Target, a DUF1476 domain-containing protein from Rhizobium: MTSLDDRRRALEDKYILDFERSLKVRARRNRLLAEWVAAAIGRNDVDAYVNEVVATAITSPGDANLLQKIRADFSAAGRAADEALLREKMHDLMYLAAEAMEREDATQS

Starting binder, a 120-residue nanobody: QVQLQESGGGLVQPGGSLRLSCAASGFTFSNFLMYWVRQAPEKGLEWVSTISNDGFSTYYKDSVKGRFTVSRDNAKNTLYLQMNSLKPEDAAQYYCAALDVGLPSIKYYRGQGTQVTVSS

Predicted complex (target, then binder):
């Protein structure tokens, strides 16, 4: 009677945890990305730039608006944005963010 | 103690309306991005809506645009979701979630959810 409900609940809880982990990893990636871009375009007000990036990241579920902001910020700083380099950096930083999350989980358990 | 408490769910007919509320306590509400997410039985969690810290910017999943309106009252530490023209596919457990990406750490909280049922 309860075993099917227990299994359904466990699967639904796993989906919630997977979503929450993904959200946290993405948030960490976006912070790392903002720090890298701030250095590349000469923004000394790093915390303020991180807030700008976060505000843009929430405008869509994907990275399109985030990439558009970063390209515009490079242009406003008089710097050419290398699209391939930027996409590679976003990919690498996503990986680093996920690894950092796993290390934190392992040391807390 | 951090708490997010959703309310306002229930049973409605297709085309009906519900207004969900999420009461927050135990953290500085105005520092957090707020989300509505939902989960149908045996399915993954689905993003529904996001609202910025100050409430000025709002974003929606395409299938709910024009039907759902997210808002917040930072003085009352409360997040809202007005759901109009409800469809059977909107039936789900609805959760509010809070995310702060401020340095140095990421903080995330989620409520226990409130059930929305749409009779067909």
């Amino acid at each position: 009677m309860t075993s099917l409900d227990d299994r359904r609940r466990a699967l639904e809880d796993k989906y919630i945890l997977d979503f929450e982990r993904s959200l946290k990893v993405r948030a960490r990636r976006n912070r790392l990305l903002a720090e890298w871009v701030a250095a590349a375009i000469g923004r000394n007000d790093v915390d303020a730039y991180v807030n700008e990036v976060v505000a843009t990241a929430i405008t869509s579920p994907g990275d399109a608006n985030l990439l558009q902001k970063i390209r515009a910020d490079f242009s406003a700083a008089g710097r050419a944005a290398d699209e391939a380099l930027l996409r590679e950096k976003m990919h690498d930083l996503m990986y680093l963010a996920a690894e950092a999350m796993e290390r934190e989980d392992a040391t807390q358990s | 103690q951090v708490q997010l408490q959703e309310s306002g769910g229930g049973l409605v007919q297709p085309g009906g309306s519900l207004r969900l509320s999420c009461a927050a306590s135990g953290f500085t509400f105005s520092n957090f991005l707020m989300y509505w997410v939902r989960q149908a039985p045996e399915k993954g969690l689905e993003w529904v809506s996001t609202i910025s810290n100050d409430g000025f910017s709002t974003y929606y999943k395409d299938s709910v645009k024009g039907r759902f309106t997210v808002s917040r009252d930072n003085a009352k530490n409360t997040l809202y979701l007005q759901m109009n023209s409800l469809k059977p596919e909107d039936a789900a457990q609805y959760y509010c979630a809070a995310l702060d990406v401020g340095l140095p750490s990421i903080k995330y909280y989620r409520g226990q959810g409130t059930q929305v049922t749409v009779s067909s």

The site was largely helical. Target I16 and F19 met the nanobody's framework, a partly charged stretch from E20 to R31 met CDR3, and a patch around I58 met CDR1 and CDR2. Numbering is sequential along each chain and follows no antibody scheme. All structures and binding outcomes here were computed, not measured. Each trial modified the baseline, meaning the best design up to that point.

## Trial 1: All three CDRs

L33->H, Y59->I and V101->W were combined. L33 had touched target I58, Y59 target I58 and T59, and V101 target A27 and V54. Judged against the baseline, the variant's predicted hold was far looser, and it was dropped. No reliable bound structure emerged, and the three effects could not be separated.

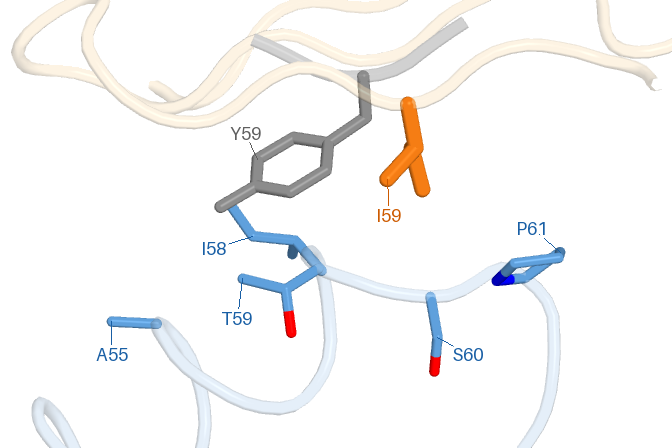
Y59->I near target I58 and T59, with the old side chain gray, the new one orange and target residues blue. Throughout, dashed lines are the polar contacts of just the one model drawn; some don't hold up in repeat predictions, and the text doesn't count them.

## Trial 2: Alanine at 108

Y108->A removed a CDR3 tyrosine that hydrogen-bonded to target E20 and lay against E20, L23 and K24. Per the model, this probably lowered affinity, so tyrosine stayed. The variant's placement was uncertain, but a methyl group can supply neither the ring's broad surface nor its hydroxyl.

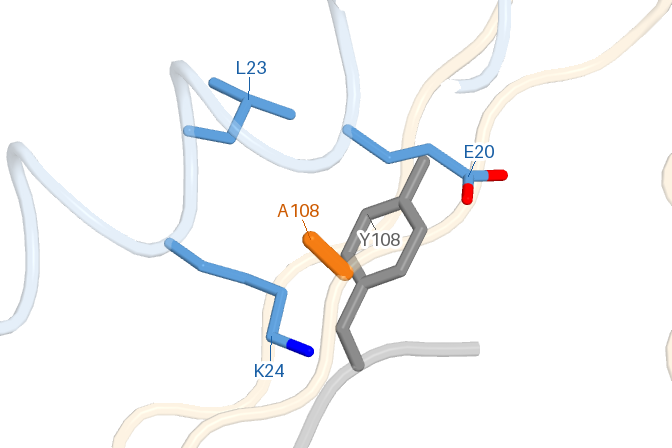
Y108->A beside target E20, L23 and K24.

## Trial 3: Glutamine at 33

L33->Q changed only the CDR1 leucine resting on target I58. Predicted binding was greatly reduced, and the baseline stood. No new contacts could be trusted, though a polar amide plausibly pays a price for shedding water beside a hydrophobic patch.

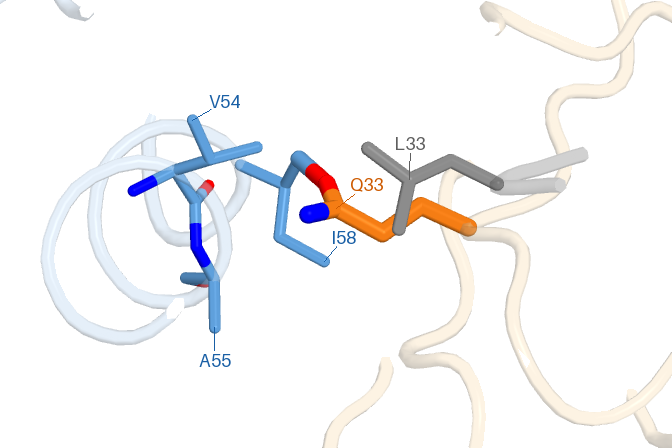
L33->Q near target V54, A55 and I58.

## Trial 4: Positions 50, 103 and 108

T50->Y, L103->H and Y108->K replaced residues touching target I58, R31 and the E20/L23/K24 cluster, respectively. Put simply, the binder was predicted to stick far less tightly, and the set was discarded. The model settled on no clear complex. Lysine near target K24 may have been repelled, but any of the three could have contributed.

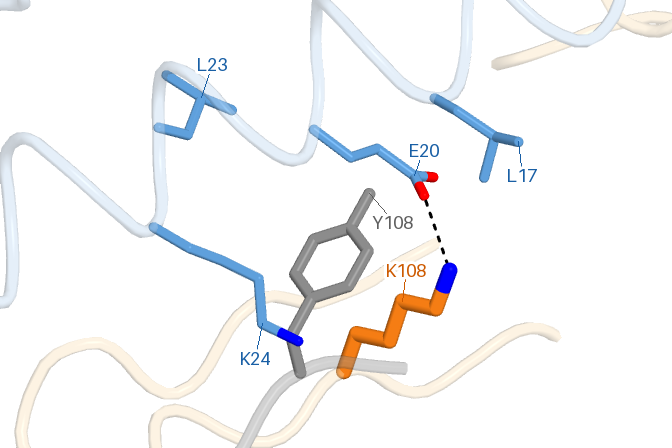
Y108->K among target L17, E20, L23 and K24.

## Trial 5: Positions 106 to 108

I106->T, K107->Y and Y108->A rewrote a stretch of CDR3. I106 had contacted target A27 and R28, K107 had no lasting partner, and Y108 had covered target E20, L23 and K24. Computed binding came out much weaker than for the baseline, which was retained. There was no dependable structure to inspect, but losing hydrophobic surface at 106 may have compounded the loss of Y108.

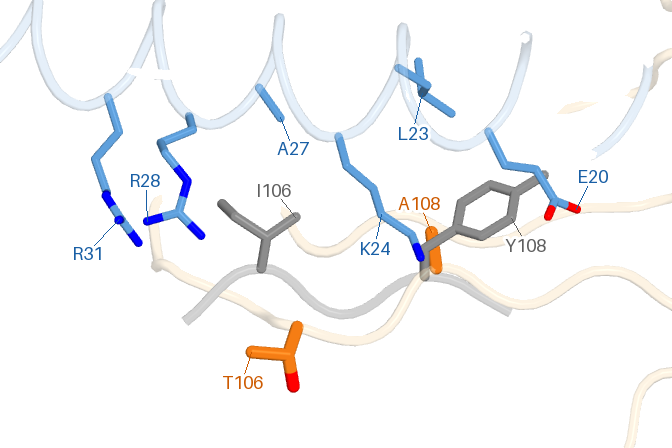
Y108->A and I106->T laid onto the earlier pose, near target E20, K24, A27 and R28.

## Trial 6: Asparagine at 33

L33->N put a short amide in place of the leucine against target I58. The predicted hold was far looser than the baseline's, so leucine remained. The binding geometry was unresolved, but the parallel with glutamine suggested that polarity suited this position poorly at either length.

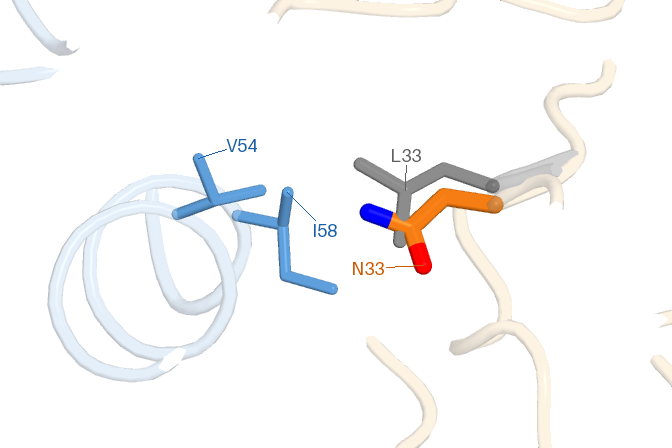
L33->N laid onto the earlier pose, beside target V54 and I58.

## Trial 7: Isoleucine at 50

T50->I altered a CDR2 threonine that touched target I58. Per the model, it boosted affinity greatly, and the variant became the baseline.

I50 reached both target A55 and I58. Nearby, binder W47 gained packing against target T59 and a hydrogen bond to its backbone, binder L33 shifted from target I58 to A55, and binder Y59 lost contact with I58. Isoleucine keeps threonine's branching but replaces the hydroxyl with an ethyl group, which probably matched this nonpolar patch better.

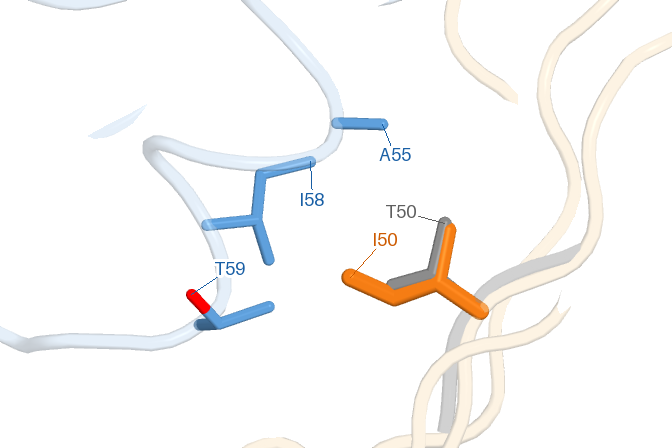
T50->I near target A55, I58 and T59, with the old binder laid onto the new pose.

## Trial 8: Tryptophan at 101

V101->W enlarged a CDR3 valine that touched target V54 and hydrogen-bonded through its backbone to target R31. Modelled binding was sharply reduced, and valine was kept. The variant could not be placed reliably, and the indole may simply have been too large for the space between the target's helices.

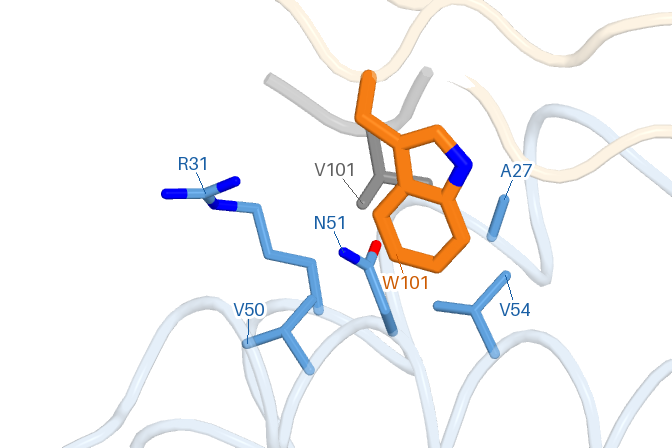
V101->W laid onto the earlier pose, among target A27, R31, V50, N51 and V54.

## Trial 9: Proline at 53

N53->P replaced a CDR2 asparagine that only grazed target N51. The binder was predicted to stick more tightly, and the substitution joined the baseline. P53 now rested against N51. Its ring offered a compact packing surface and, by restricting the backbone, may also have steadied the loop.

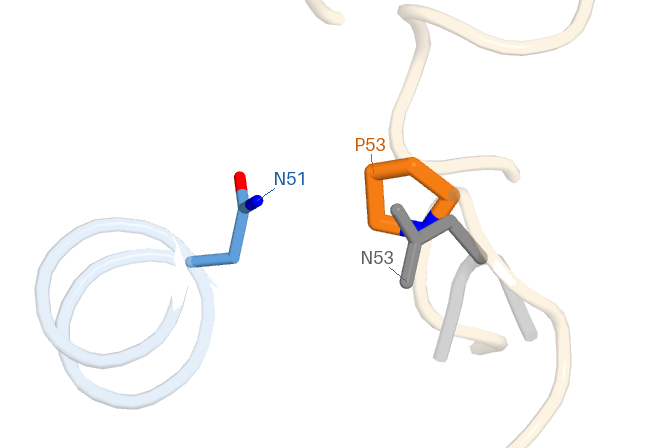
N53->P beside target N51.

## Trial 10: Positions 50, 52 and 103

I50->T, S52->I and L103->G came together. I50 had contacted target A55 and I58, S52 had no consistent contact, and L103 had leaned on target R31. Computed binding came out stronger than for the baseline, and all three were carried forward.

I52 packed against target N51, and the backbone of G103 hydrogen-bonded to target R31, while T50 only skimmed target A55 and I58. Binder L33, Y59 and I106 gained target V54, T59 and K24, respectively. Binder Y35 lost target L23, and W47 lost its hydrogen bond to target T59. The new contacts perhaps outweighed giving up I50, but no single substitution could be credited.

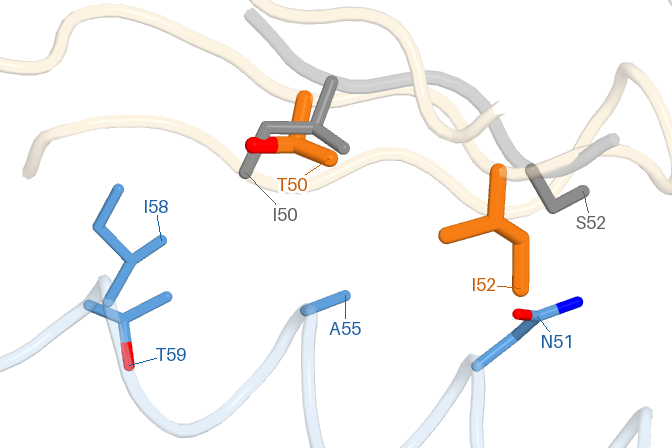
I50->T and S52->I near target N51, A55, I58 and T59.

## Trial 11: Positions 33, 101 and 105

L33->Q, V101->D and S105->Y were combined. L33 had sat against target V54 and A55, V101 had packed and hydrogen-bonded with target R31, and S105 had brushed target R28 and E104. Against the baseline, the predicted hold was far looser, and none was kept. No credible complex formed in the model. Glutamine at 33 had already been costly alone, so the other two could not be judged.

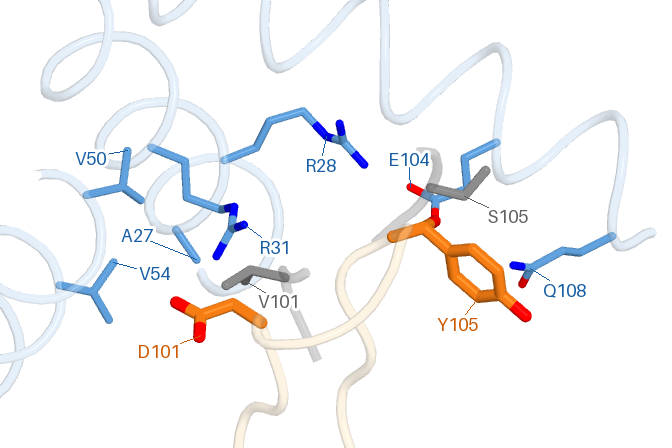
V101->D and S105->Y near target R28, R31, V54 and E104.

## Trial 12: Alanine at 108 in a new setting

Y108->A again removed the ring spanning target E20, L23 and K24. Per the model, it probably lowered affinity, and the baseline stood. A108 kept only the K24 contact. Losing the E20 hydrogen bond and the packing against E20 and L23 was the likely cost.

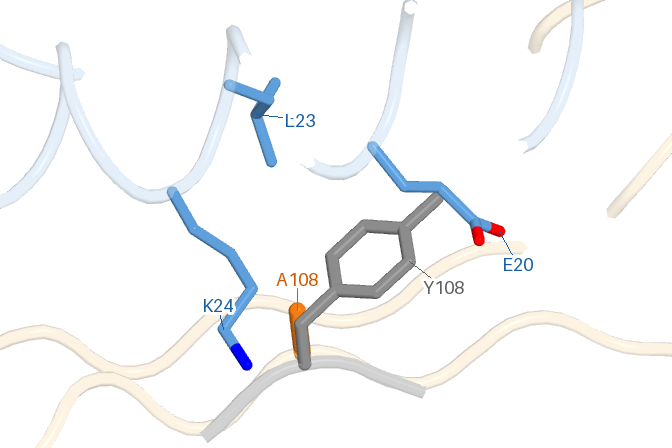
Y108->A with target E20, L23 and K24.

## Trial 13: Alanine at 102

G102->A added a methyl group to a CDR3 glycine in marginal contact with target R31. Predicted binding was essentially unchanged, so glycine stayed. The backbone of A102 hydrogen-bonded to R31, a reminder that an added contact need not bring a net gain.

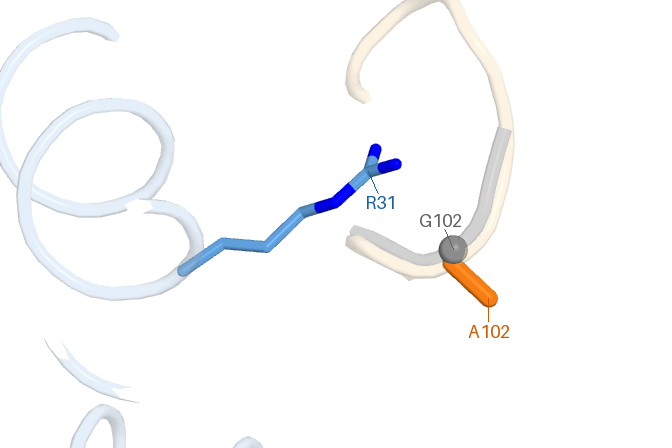
G102->A beside target R31.

## Trial 14: Positions 33, 59 and 102

L33->F, Y59->P and G102->M were made together. L33 had touched target V54 and A55, Y59 target A55 and T59, and G102, faintly, target R31. The binder was expected to stick far less tightly, and the set was dropped.

F33 added target N51, P59 kept only target T59, and M102 reached target D47 and V50. Binder Y35 and T50 also gained contacts, but I52 and P53 came away from target N51, and V101 stopped packing against target R31. The new contacts may have displaced more useful ones.

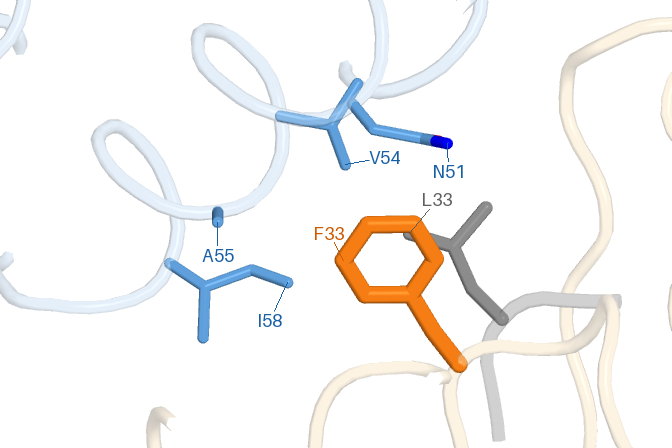
L33->F among target N51, V54, A55 and I58.

## Trial 15: Positions 103, 106 and 108

G103->F, I106->S and Y108->F all fell in CDR3. G103 had hydrogen-bonded to target R31, I106 had lain against target K24 and R28, and Y108 had engaged target E20, L23 and K24. Modelled binding came out much weaker, leaving the baseline in place. Without a trustworthy structure, crowding at 103, lost packing at 106 and the missing hydroxyl at 108 all remained possible causes.

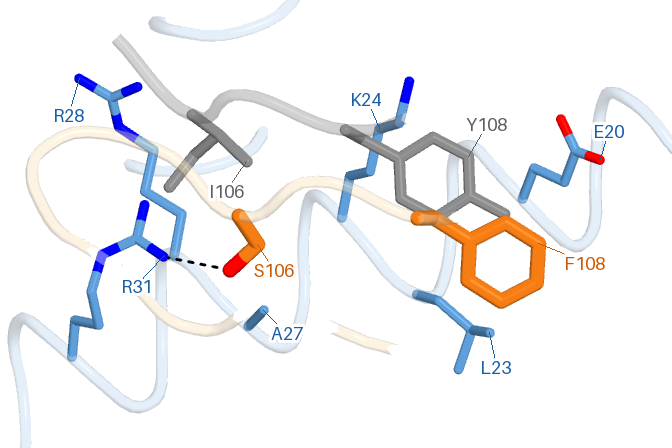
Y108->F and I106->S near target E20, L23, K24 and R28.

## Trial 16: Phenylalanine at 33

L33->F alone replaced the leucine against target V54 and A55. The predicted hold was far looser than the baseline's, and leucine was retained. F33 kept both partners and reached target N51, while binder T50 gained target I58. As in trial 14, binder I52 and P53 lost N51, and V101 lost its packing against target R31. The ring was thus enough to produce that rearrangement, probably by crowding its neighbours.

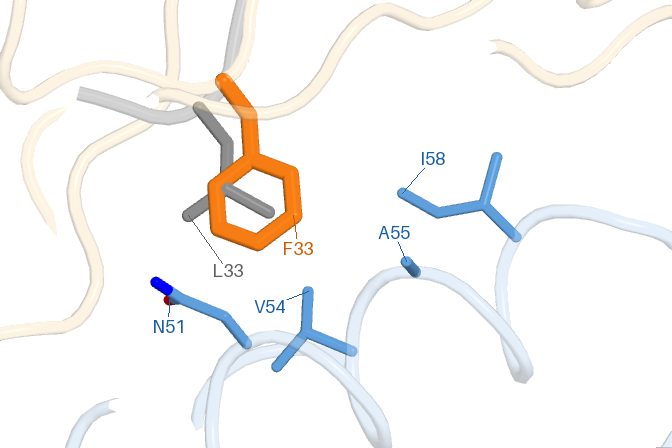
L33->F beside target N51, V54, A55 and I58.

## Trial 17: Leucine at 106

I106->L moved the branch point of the side chain lying against target K24 and R28. Per the model, this probably did not alter affinity, and isoleucine stayed. L106 kept both contacts, although binder L99 lost target A27. Either isomer seemed able to cover the hydrocarbon stems of these charged residues.

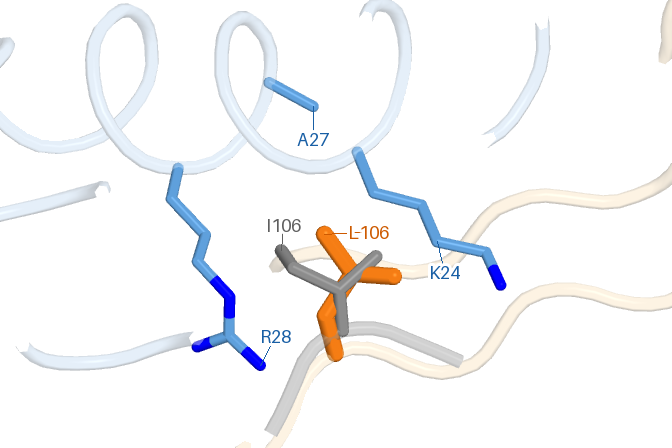
I106->L near target K24, A27 and R28.

## Trial 18: Serine at 103

G103->S changed the glycine whose backbone hydrogen-bonded to target R31. Predicted binding was about the same, so the baseline was kept. S103 only brushed R31. Binder V101 shifted its packing from target R31 to V50, and I106 from target K24 to A27, adjustments that may have offset the lost bond.

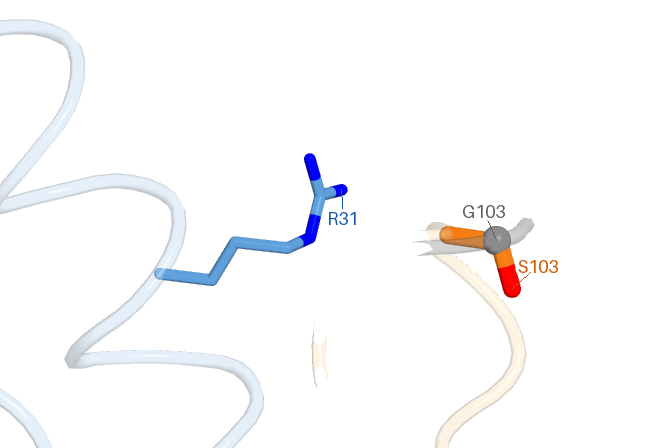
G103->S beside target R31.

## Trial 19: Positions 33, 50 and 105

L33->V, T50->D and S105->N were combined. L33 had packed against target V54 and A55, T50 had grazed target A55 and I58, and S105 had skimmed target R28 and E104. The binder was predicted to stick far less tightly, and none was adopted.

V33 touched target I58 instead, D50 lightly met target I58 and T59, and N105 had no stable partner. Binder I52 and P53 lost target N51, and Q39 lost its packing against target E12. A shorter side chain at 33 and a charge beside the nonpolar patch were both plausible causes.

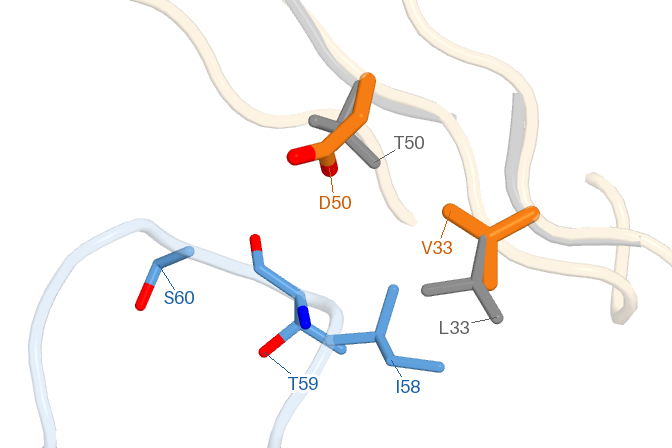
L33->V and T50->D near target I58, T59 and S60, with the old binder laid onto the new pose.

## The resulting design

The best design came from trial 10 and was predicted to bind far better than the start. It carried S52->I, N53->P and L103->G, with position 50 back at threonine.

Final binder: QVQLQESGGGLVQPGGSLRLSCAASGFTFSNFLMYWVRQAPEKGLEWVSTIIPDGFSTYYKDSVKGRFTVSRDNAKNTLYLQMNSLKPEDAAQYYCAALDVGGPSIKYYRGQGTQVTVSS

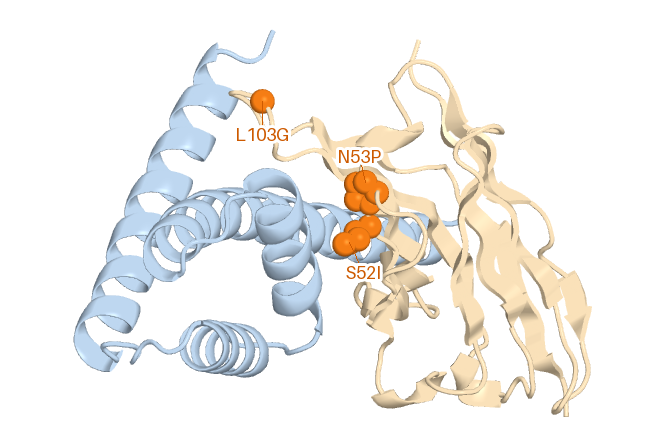
The whole final complex, with the target pale blue, the binder pale orange and side chains that differ from the start as orange spheres.

## What this target wants

The predictions favored aliphatic side chains facing the target helix from N51 to T59. Binder position 33 preferred leucine to both amides and to phenylalanine. Proline at 53 helped against target N51, joined there by isoleucine at 52, whose effect was never isolated. Isoleucine at 50 helped greatly alone but was not tested beside I52.

In CDR3, the predictions favored tyrosine at 108 for target E20, L23 and K24, isoleucine or leucine at 106, and valine at 101. Small residues suited 102 and 103, where the loop met target R31 mainly through its backbone. The framework contacts were never varied: binder V37 and L45 covered target F19, Q39 and E42 hydrogen-bonded to target E12, W47 lay against target I58 and T59, and R110 formed a salt bridge with target E20.

The clearest things to avoid, by these predictions, were polar or bulky side chains at 33, tryptophan at 101 and removal of the ring at 108.